Student: The target is bacterial D-aminoacyl-tRNA deacylase.

Target sequence: MKAVLQRVNSASLSSNEESVSEIGKGVLAYVGILKGDNEYDLEFIARKISSLRLFSDDNGRLNISPVDVKGEILLVSNFTIGANCRKGNRPSFDSAAEQAEAKRLFELLVEMLKDSGLKVKTGVFGAHMKIDSQADGPVNIFLDSRT

Starting binder: RLSLEERLEENEEVLRSIPRARRLLRENGLEASSVLIESPDPATIEEGIRAIGAAQRASSGEPVRDPFVSN

Predicted starting complex, target first:
Amino acid sequence: MKAVLQRVNSASLSSNEESVSEIGKGVLAYVGILKGDNEYDLEFIARKISSLRLFSDDNGRLNISPVDVKGEILLVSNFTIGANCRKGNRPSFDSAAEQAEAKRLFELLVEMLKDSGLKVKTGVFGAHMKIDSQADGPVNIFLDSRT
Amino acid sequence: RLSLEERLEENEEVLRSIPRARRLLRENGLEASSVLIESPDPATIEEGIRAIGAAQRASSGEPVRDPFVSN
Repeated sequence: MKAVLQRVNSASLSSNEESVSEIGKGVLAYVGILKGDNEYDLEFIARKISSLRLFSDDNGRLNISPVDVKGEILLVSNFTIGANCRKGNRPSFDSAAEQAEAKRLFELLVEMLKDSGLKVKTGVFGAHMKIDSQADGPVNIFLDSRT
Repeated sequence: RLSLEERLEENEEVLRSIPRARRLLRENGLEASSVLIESPDPATIEEGIRAIGAAQRASSGEPVRDPFVSN
């Protein structure tokens, strides 16, 4: 499972020109769910999103986690990150099965983050989405649960 | 071991020491960004830079296409 985490002052997500989700200060997380991902991969990504000390304390040091600031998470399935399965071909039936499992794992990730005390918002899984954000930093983190 | 701030600084020094990674950061508009990709593997570093670049472009209000929806 792969992710890009972006620290933001705000982010918004729309689909079919309709507003779906908005967050203030927090993390915009793009998640790529790969063939063969399981609960280990979910737990790795969920722990990183909730516990990484991305925010400054009173001394200006990065000592504060998203949980500590009661930050919001905008969690998005991203095809660019998840599409890199080392395949040049398009399997028709394998794609349908992988999409259902990917959706299941994505929903579990949402619940894990909520259970950690985070306010989690999402887009529409598998939909065409537009995302707009105000970066804080910018700070960009690439995660790979398999390394 | 290190704080995230120290890891970001250390990772930035590593990426700047690799000519190909530095070029990819520039091509993806990431030269002014704090970037963390914790891997010794050059292929994973390049993948991470491209993935961050793609996420940054997606965050600019451009449509994001899900590969799990049929082409």

The structures and outcomes here all come from computed predictions of the interface, not from binding measurements.

What do the binder edits A51V and N71D do in the first round?

Tutor: They are predicted to be severely damaging, so the starting design remains the running best. Binder A51, in helix 3, rests against target F142, while binder loop residue N71 has no lasting contact. The variant cannot be placed reliably. Branched valine may crowd a space suited to alanine, though the two edits cannot be separated.

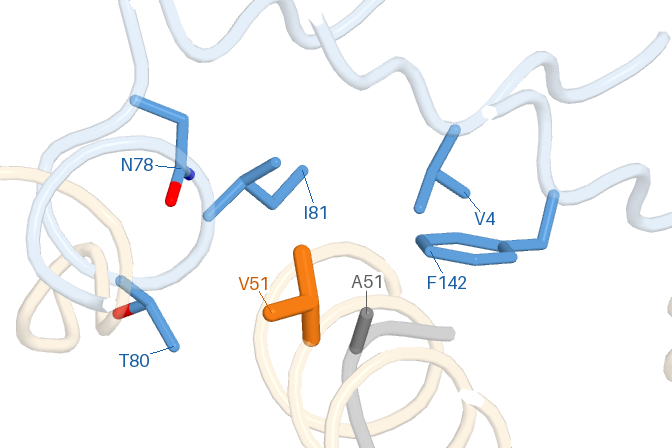
A51V laid onto the earlier pose near target V4, I81 and F142, with the old side chain gray, the new one orange and target residues blue. In every panel, a dashed line is a polar contact in that particular model; the text goes by what most predictions agree on, which may be fewer bonds.

Student: What about E5W with S34V?

Tutor: This pair is predicted to be damaging and is dropped. Binder position 5, in helix 1, still meets target L62, and strand position 34 keeps its backbone hydrogen bonds to target P138 and N140. However, binder L4 loses target L54, perhaps because the bulky tryptophan next door displaces it.

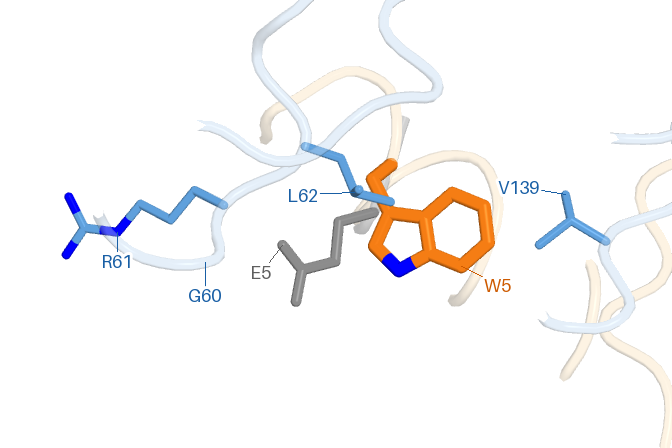
E5W beside target R61, L62 and V139.

Student: And L4Y with S34A?

Tutor: These are predicted to be very damaging. Originally, binder L4 lies against target L54, and binder S34 pairs with the target's strand. No dependable pose emerges afterward, so it is unclear whether the larger ring or the missing serine hydroxyl is responsible.

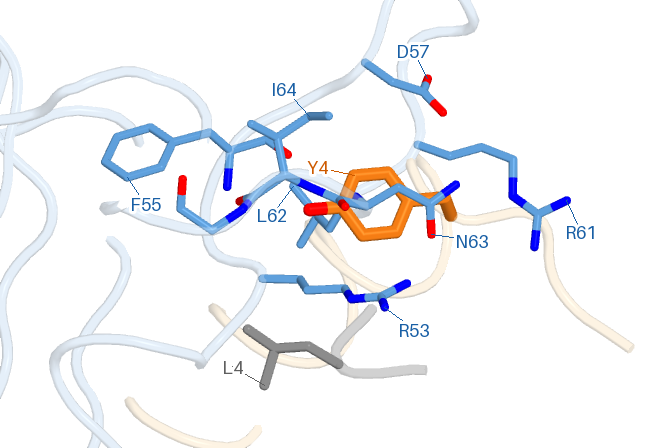
L4Y overlaid on the earlier pose near target R53, F55 and L62.

Student: How do V35I and S59H fare?

Tutor: They are predicted to be strongly damaging. Binder strand position 35 only grazes target N140 either way. Binder S59, in helix 3, hydrogen-bonds to target Q6, Y30 and S133, and histidine keeps none of those bonds. The binder shifts, and its G61 and V64 lose backbone bonds to target I131 and M129. The ring is probably too large for this polar site.

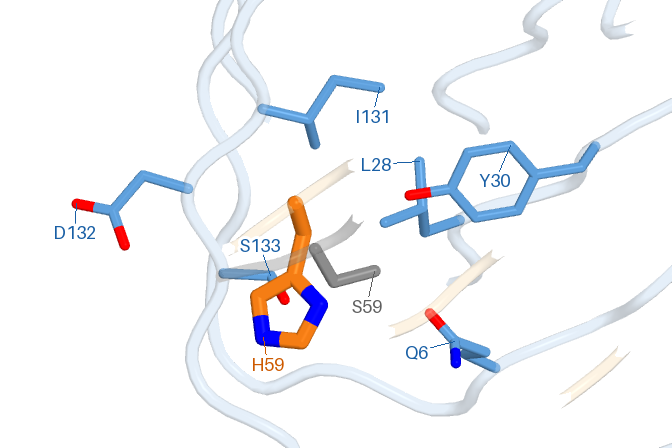
S59H among target Q6, Y30 and S133.

Student: What happens with L30M and A51G?

Tutor: They are predicted to be tolerated, with no real change, so neither is kept. Binder loop position 30 loses a faint touch on target N140, and glycine at 51 gives up the packing against target F142. Compared with the first round, this suggests that position 51 accepts shrinking more readily than growing.

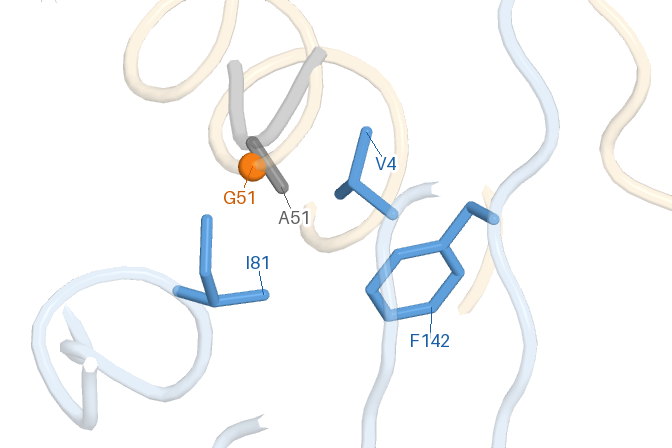
A51G near target V4, I81 and F142.

Student: And A32K with R65L?

Tutor: That round is predicted to be neutral, leaving the running best in place. Both are binder loop positions: 32 brushes target P138 before and after, and 65 goes from no stable contact to skimming target H128. Such peripheral positions plausibly have room for changes in charge.

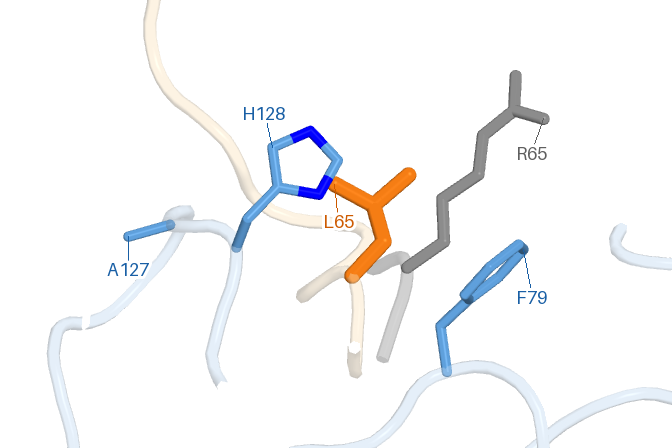
R65L near target F79, A127 and H128.

Student: What comes of G48Q and A55H?

Tutor: The combination is predicted to be severely damaging. In the binder's helix 3, G48 sits just by target F142, and A55 nestles against target V4 and Y30. The variant has no trustworthy pose. Larger side chains may hold this helix face away from the target's strands.

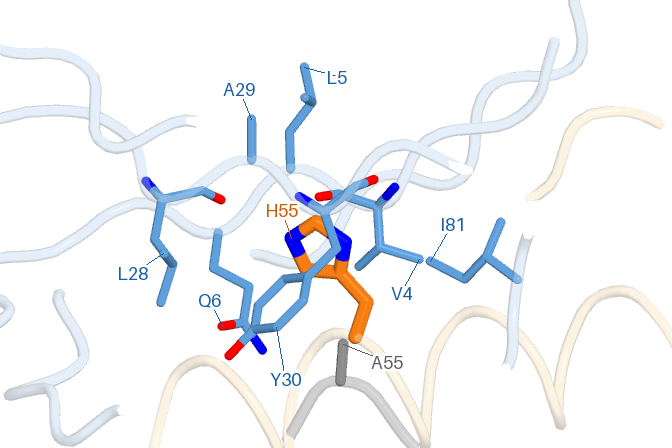
A55H superimposed on the earlier pose near target V4, Q6 and Y30.

Student: What do L4W and V35S do?

Tutor: Together they are predicted to be very damaging. Binder L4 starts against target L54, and binder V35 lightly touches target N140, but the variant's placement is uncertain. Tryptophan may be hard to fit, or serine may support the binder's strand less well than valine.

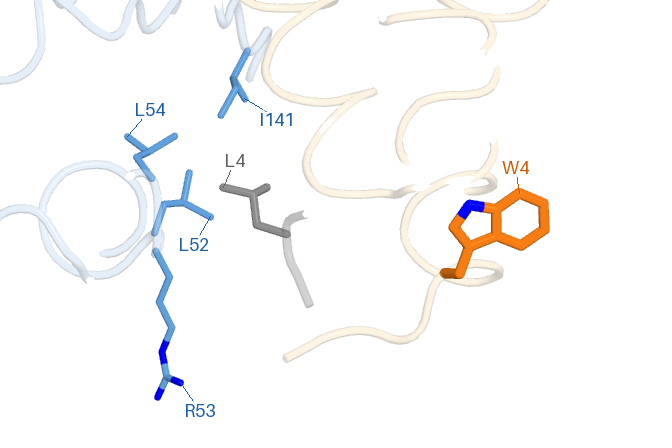
L4W laid onto the earlier pose near target L52, R53, L54 and I141.

Student: How about Q56L and S60Y?

Tutor: They are predicted to be highly damaging, and the binder cannot be positioned with confidence. Its helix 3 residues Q56 and S60 start with only glancing contacts, the first with target Q6 and N140, the second with target I131. Those contacts do not explain so large a loss.

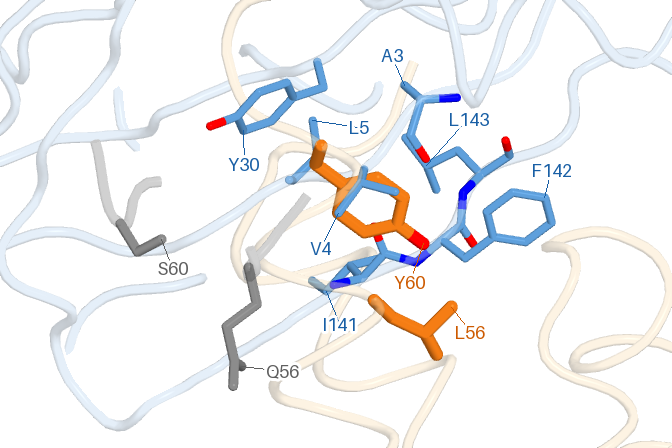
Q56L and S60Y overlaid on the earlier pose, with target V4, Y30 and F142.

Student: And S59N with D66W?

Tutor: This pair is predicted to be tolerated, without a gain, and is not kept. Asparagine at binder 59 still hydrogen-bonds to target Q6 and Y30, which may be why it fares better than histidine, though the backbone bonds go. In the binder's loop, W66 loses aspartate's hydrogen bond to target G126 but lies against G126 and S77.

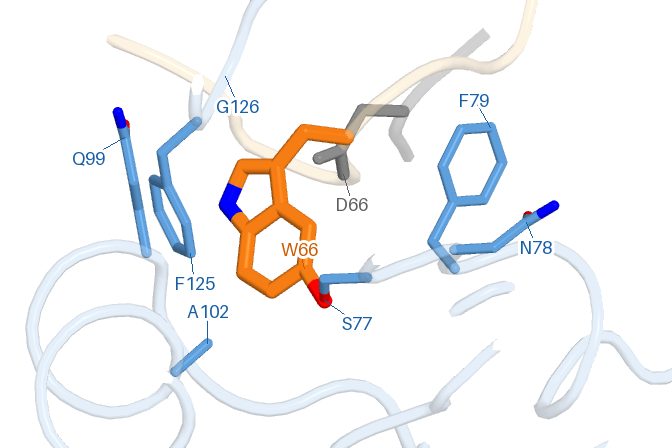
D66W near target S77, F79 and G126.

Student: What follows from L36Q and E62I?

Tutor: They are predicted to be neutral, so the running best stands. Binder strand position 36 stops packing against target I141 but keeps its backbone bonds to N140 and F142, suggesting that the pairing matters more than the side-chain contact. Binder loop position 62 loses only slight contact with target M129 and K130.

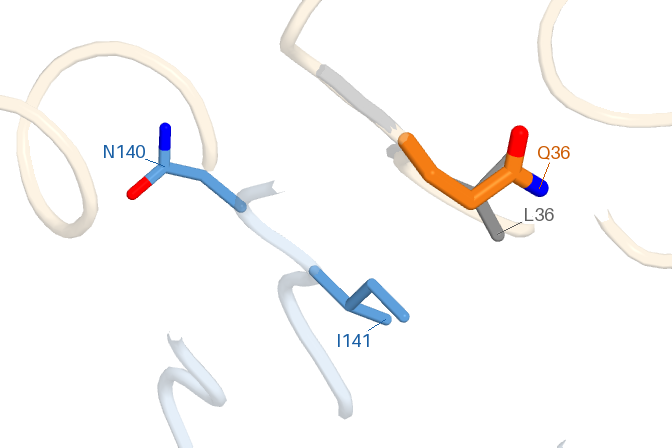
L36Q beside target N140 and I141.

Student: What about L36D with S59T?

Tutor: These are predicted to be severely damaging, with no reliable pose. Aspartate puts a charge where binder L36 meets hydrophobic target I141, and it is a poor strand former. Threonine adds a branch where binder S59 fits among target Q6, Y30 and S133. Either could be responsible.

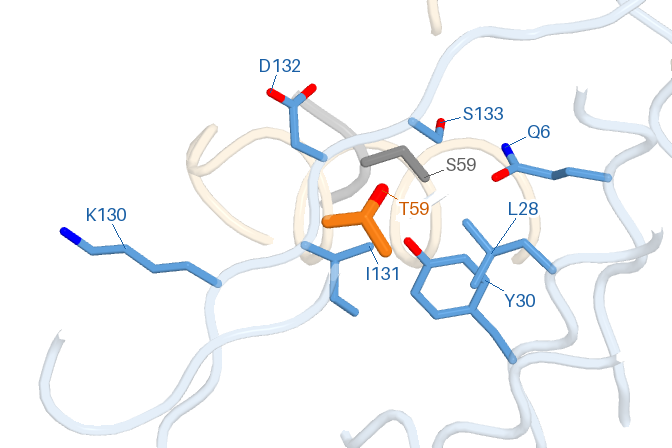
S59T superimposed on the earlier pose near target Q6, Y30 and S133.

Student: How do N11S and P40R fare?

Tutor: They are predicted to be advantageous, and both enter the running best. Neither binder position, 11 in helix 1 or 40 in a loop, holds a contact with the target before or after. Binder L4 now also reaches target L62, but that happens in neutral rounds too, so the contacts leave the gain unexplained.

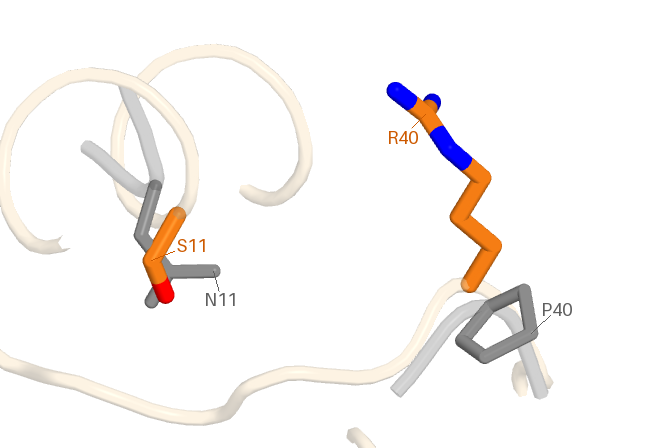
N11S and P40R, with no target residue close enough to be drawn.

Student: And L2R with P67R?

Tutor: This pair is also predicted to be advantageous and is carried forward. Binder loop position 2 stays free of lasting contacts, while 67, which has none in the preceding design, now grazes target N78 and T80. The binder shifts, and its S59 backbone gains a hydrogen bond to target S133. The benefit may be indirect, and neither edit can be credited alone.

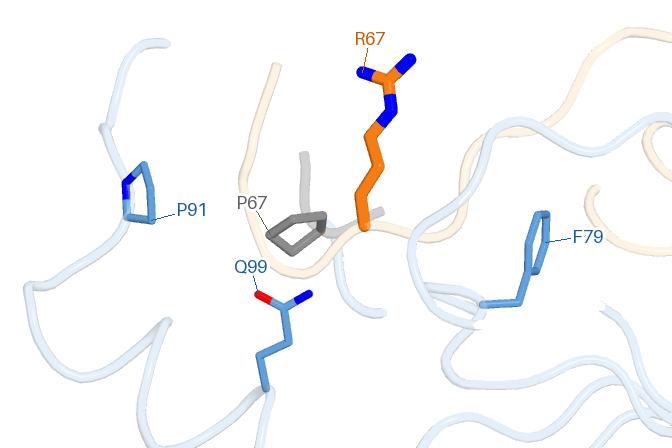
P67R near target F79, P91 and Q99.

Student: What happens with L30I and R67P?

Tutor: They are predicted to be tolerated, and the running best is unchanged. Binder position 30 loses its light touch on target N140, and 67 those on target N78 and T80. Since restoring proline costs little here, R67 seems not to be essential to the previous gain.

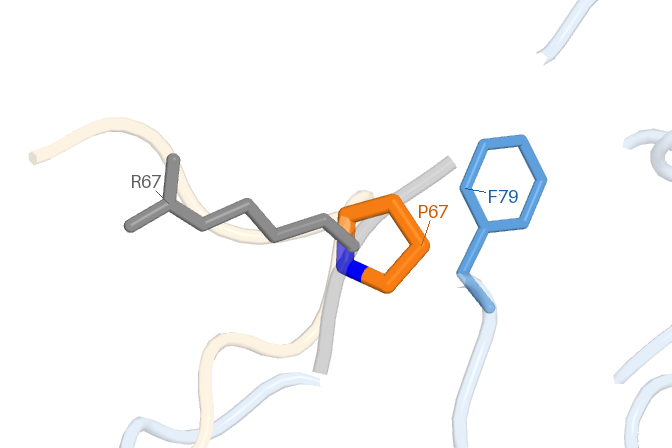
R67P near target F79.

Student: How about L4W with G61N?

Tutor: That combination is predicted to be damaging. Binder W4 keeps target L54 and L62 and adds L52 and R53. But binder loop position 61 loses its backbone bond to target I131, the pose moves, and binder S59 loses its bonds to target S133. Glycine may allow a backbone shape that this loop needs, although tryptophan at 4 also appears in an earlier damaging round.

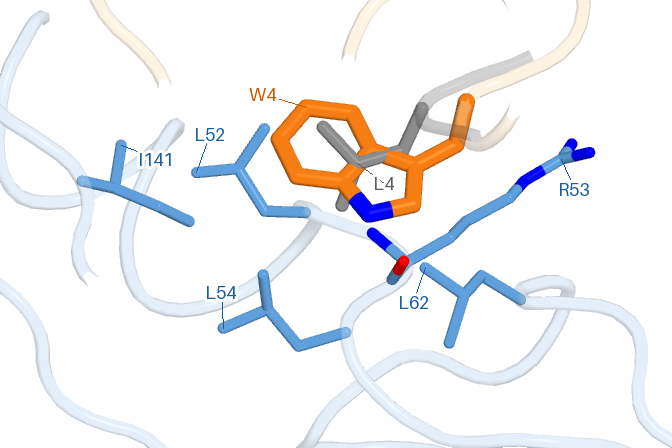
L4W among target L52, R53, L54 and L62.

Student: What comes of I52M and G61P?

Tutor: They are predicted to be damaging. Methionine at binder 52, in helix 3, meets the same target residues as isoleucine: V4, N140 and F142. Proline at 61 loses the backbone bond to target I131, and the binder shifts. Proline is rigid and lacks an amide hydrogen, so losing glycine is again a plausible cause.

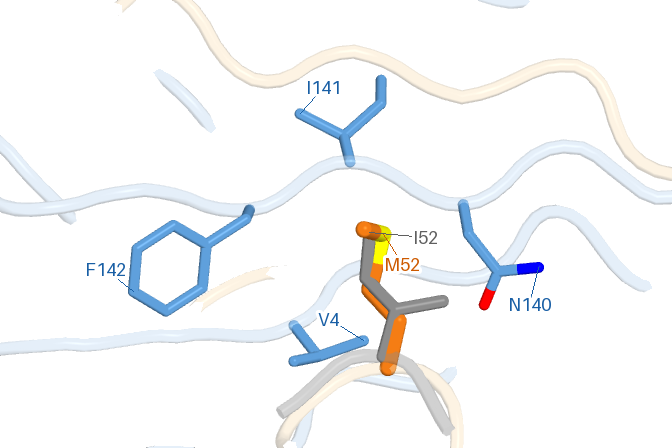
I52M beside target V4, N140 and F142.

Student: And E62F with F68L?

Tutor: The round is predicted to be neutral, and neither edit is retained. Binder position 62 has no persistent contact either way, while 68 gives up its packing against target N78 as the pose moves. These loop side chains apparently contribute little.

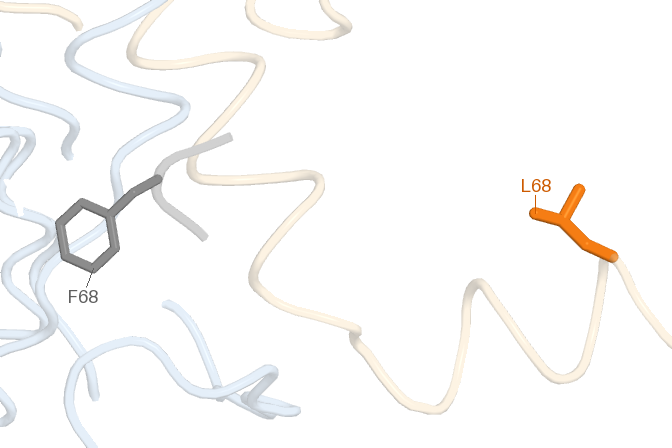
F68L with the old binder laid onto the new pose and no target residue close enough to be drawn.

Student: What do L4Y and V64Y do?

Tutor: They are predicted to be damaging. Binder Y4 adds target R53 and I141 to leucine's contacts. Binder loop position 64 goes from skimming target H128 and M129 to packing against Y30, V76, N78, M129 and I131, with new hydrogen bonds. Binder S59 loses a bond to target S133, but the contacts do not clearly explain the decline.

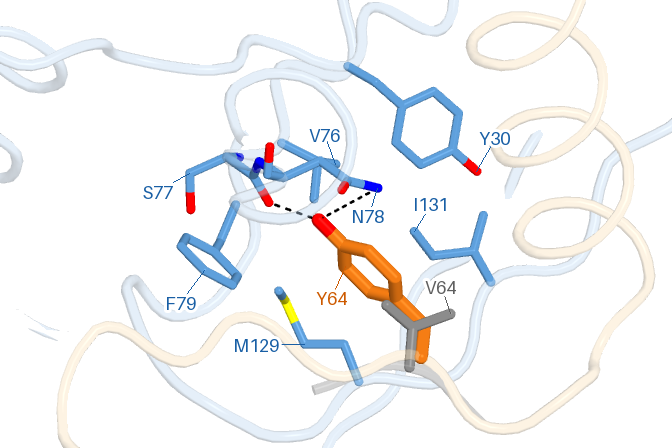
V64Y among target Y30, N78, M129 and I131.

Student: Which design is best overall, and what does this target want from a binder?

Tutor: The best carries L2R, N11S, P40R and P67R, which together are predicted to be strongly advantageous over the start.

Final binder: RRSLEERLEESEEVLRSIPRARRLLRENGLEASSVLIESRDPATIEEGIRAIGAAQRASSGEPVRDRFVSN

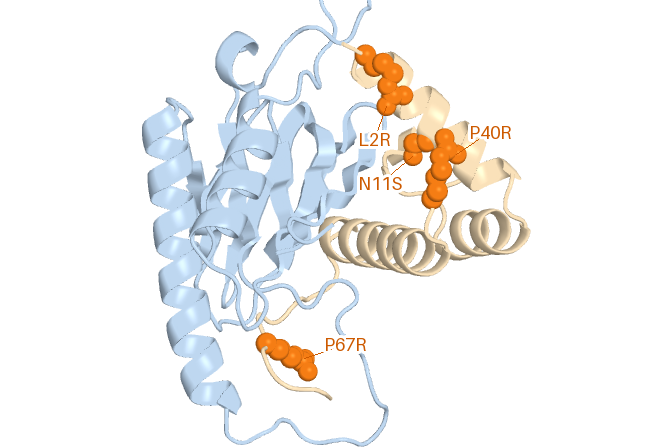
The final complex, with the target pale blue, the binder pale orange and the side chains that differ from the start as orange spheres.

The predictions favor a binder strand whose positions 34 and 36 pair through the backbone with target P138, N140 and F142, with leucine or glutamine at 36. They favor small residues at binder 48, 51 and 55 around hydrophobic I52, facing target V4, Y30 and F142, with binder E47 forming a salt bridge to target K2. Binder 59 suits a compact hydrogen-bonding side chain, serine or asparagine, near target Q6. Glycine is preferred at 61, opposite target I131, and leucine at 4, against target L54 and L62.

They disfavor bulk on that face of helix 3, aromatic rings at 4, histidine or threonine at 59, aspartate at 36 and replacing G61, though each lesson is inferred from paired edits. Extra contacts alone do not ensure a better prediction, and the predicted gains come from edits outside the core interface that leave it intact.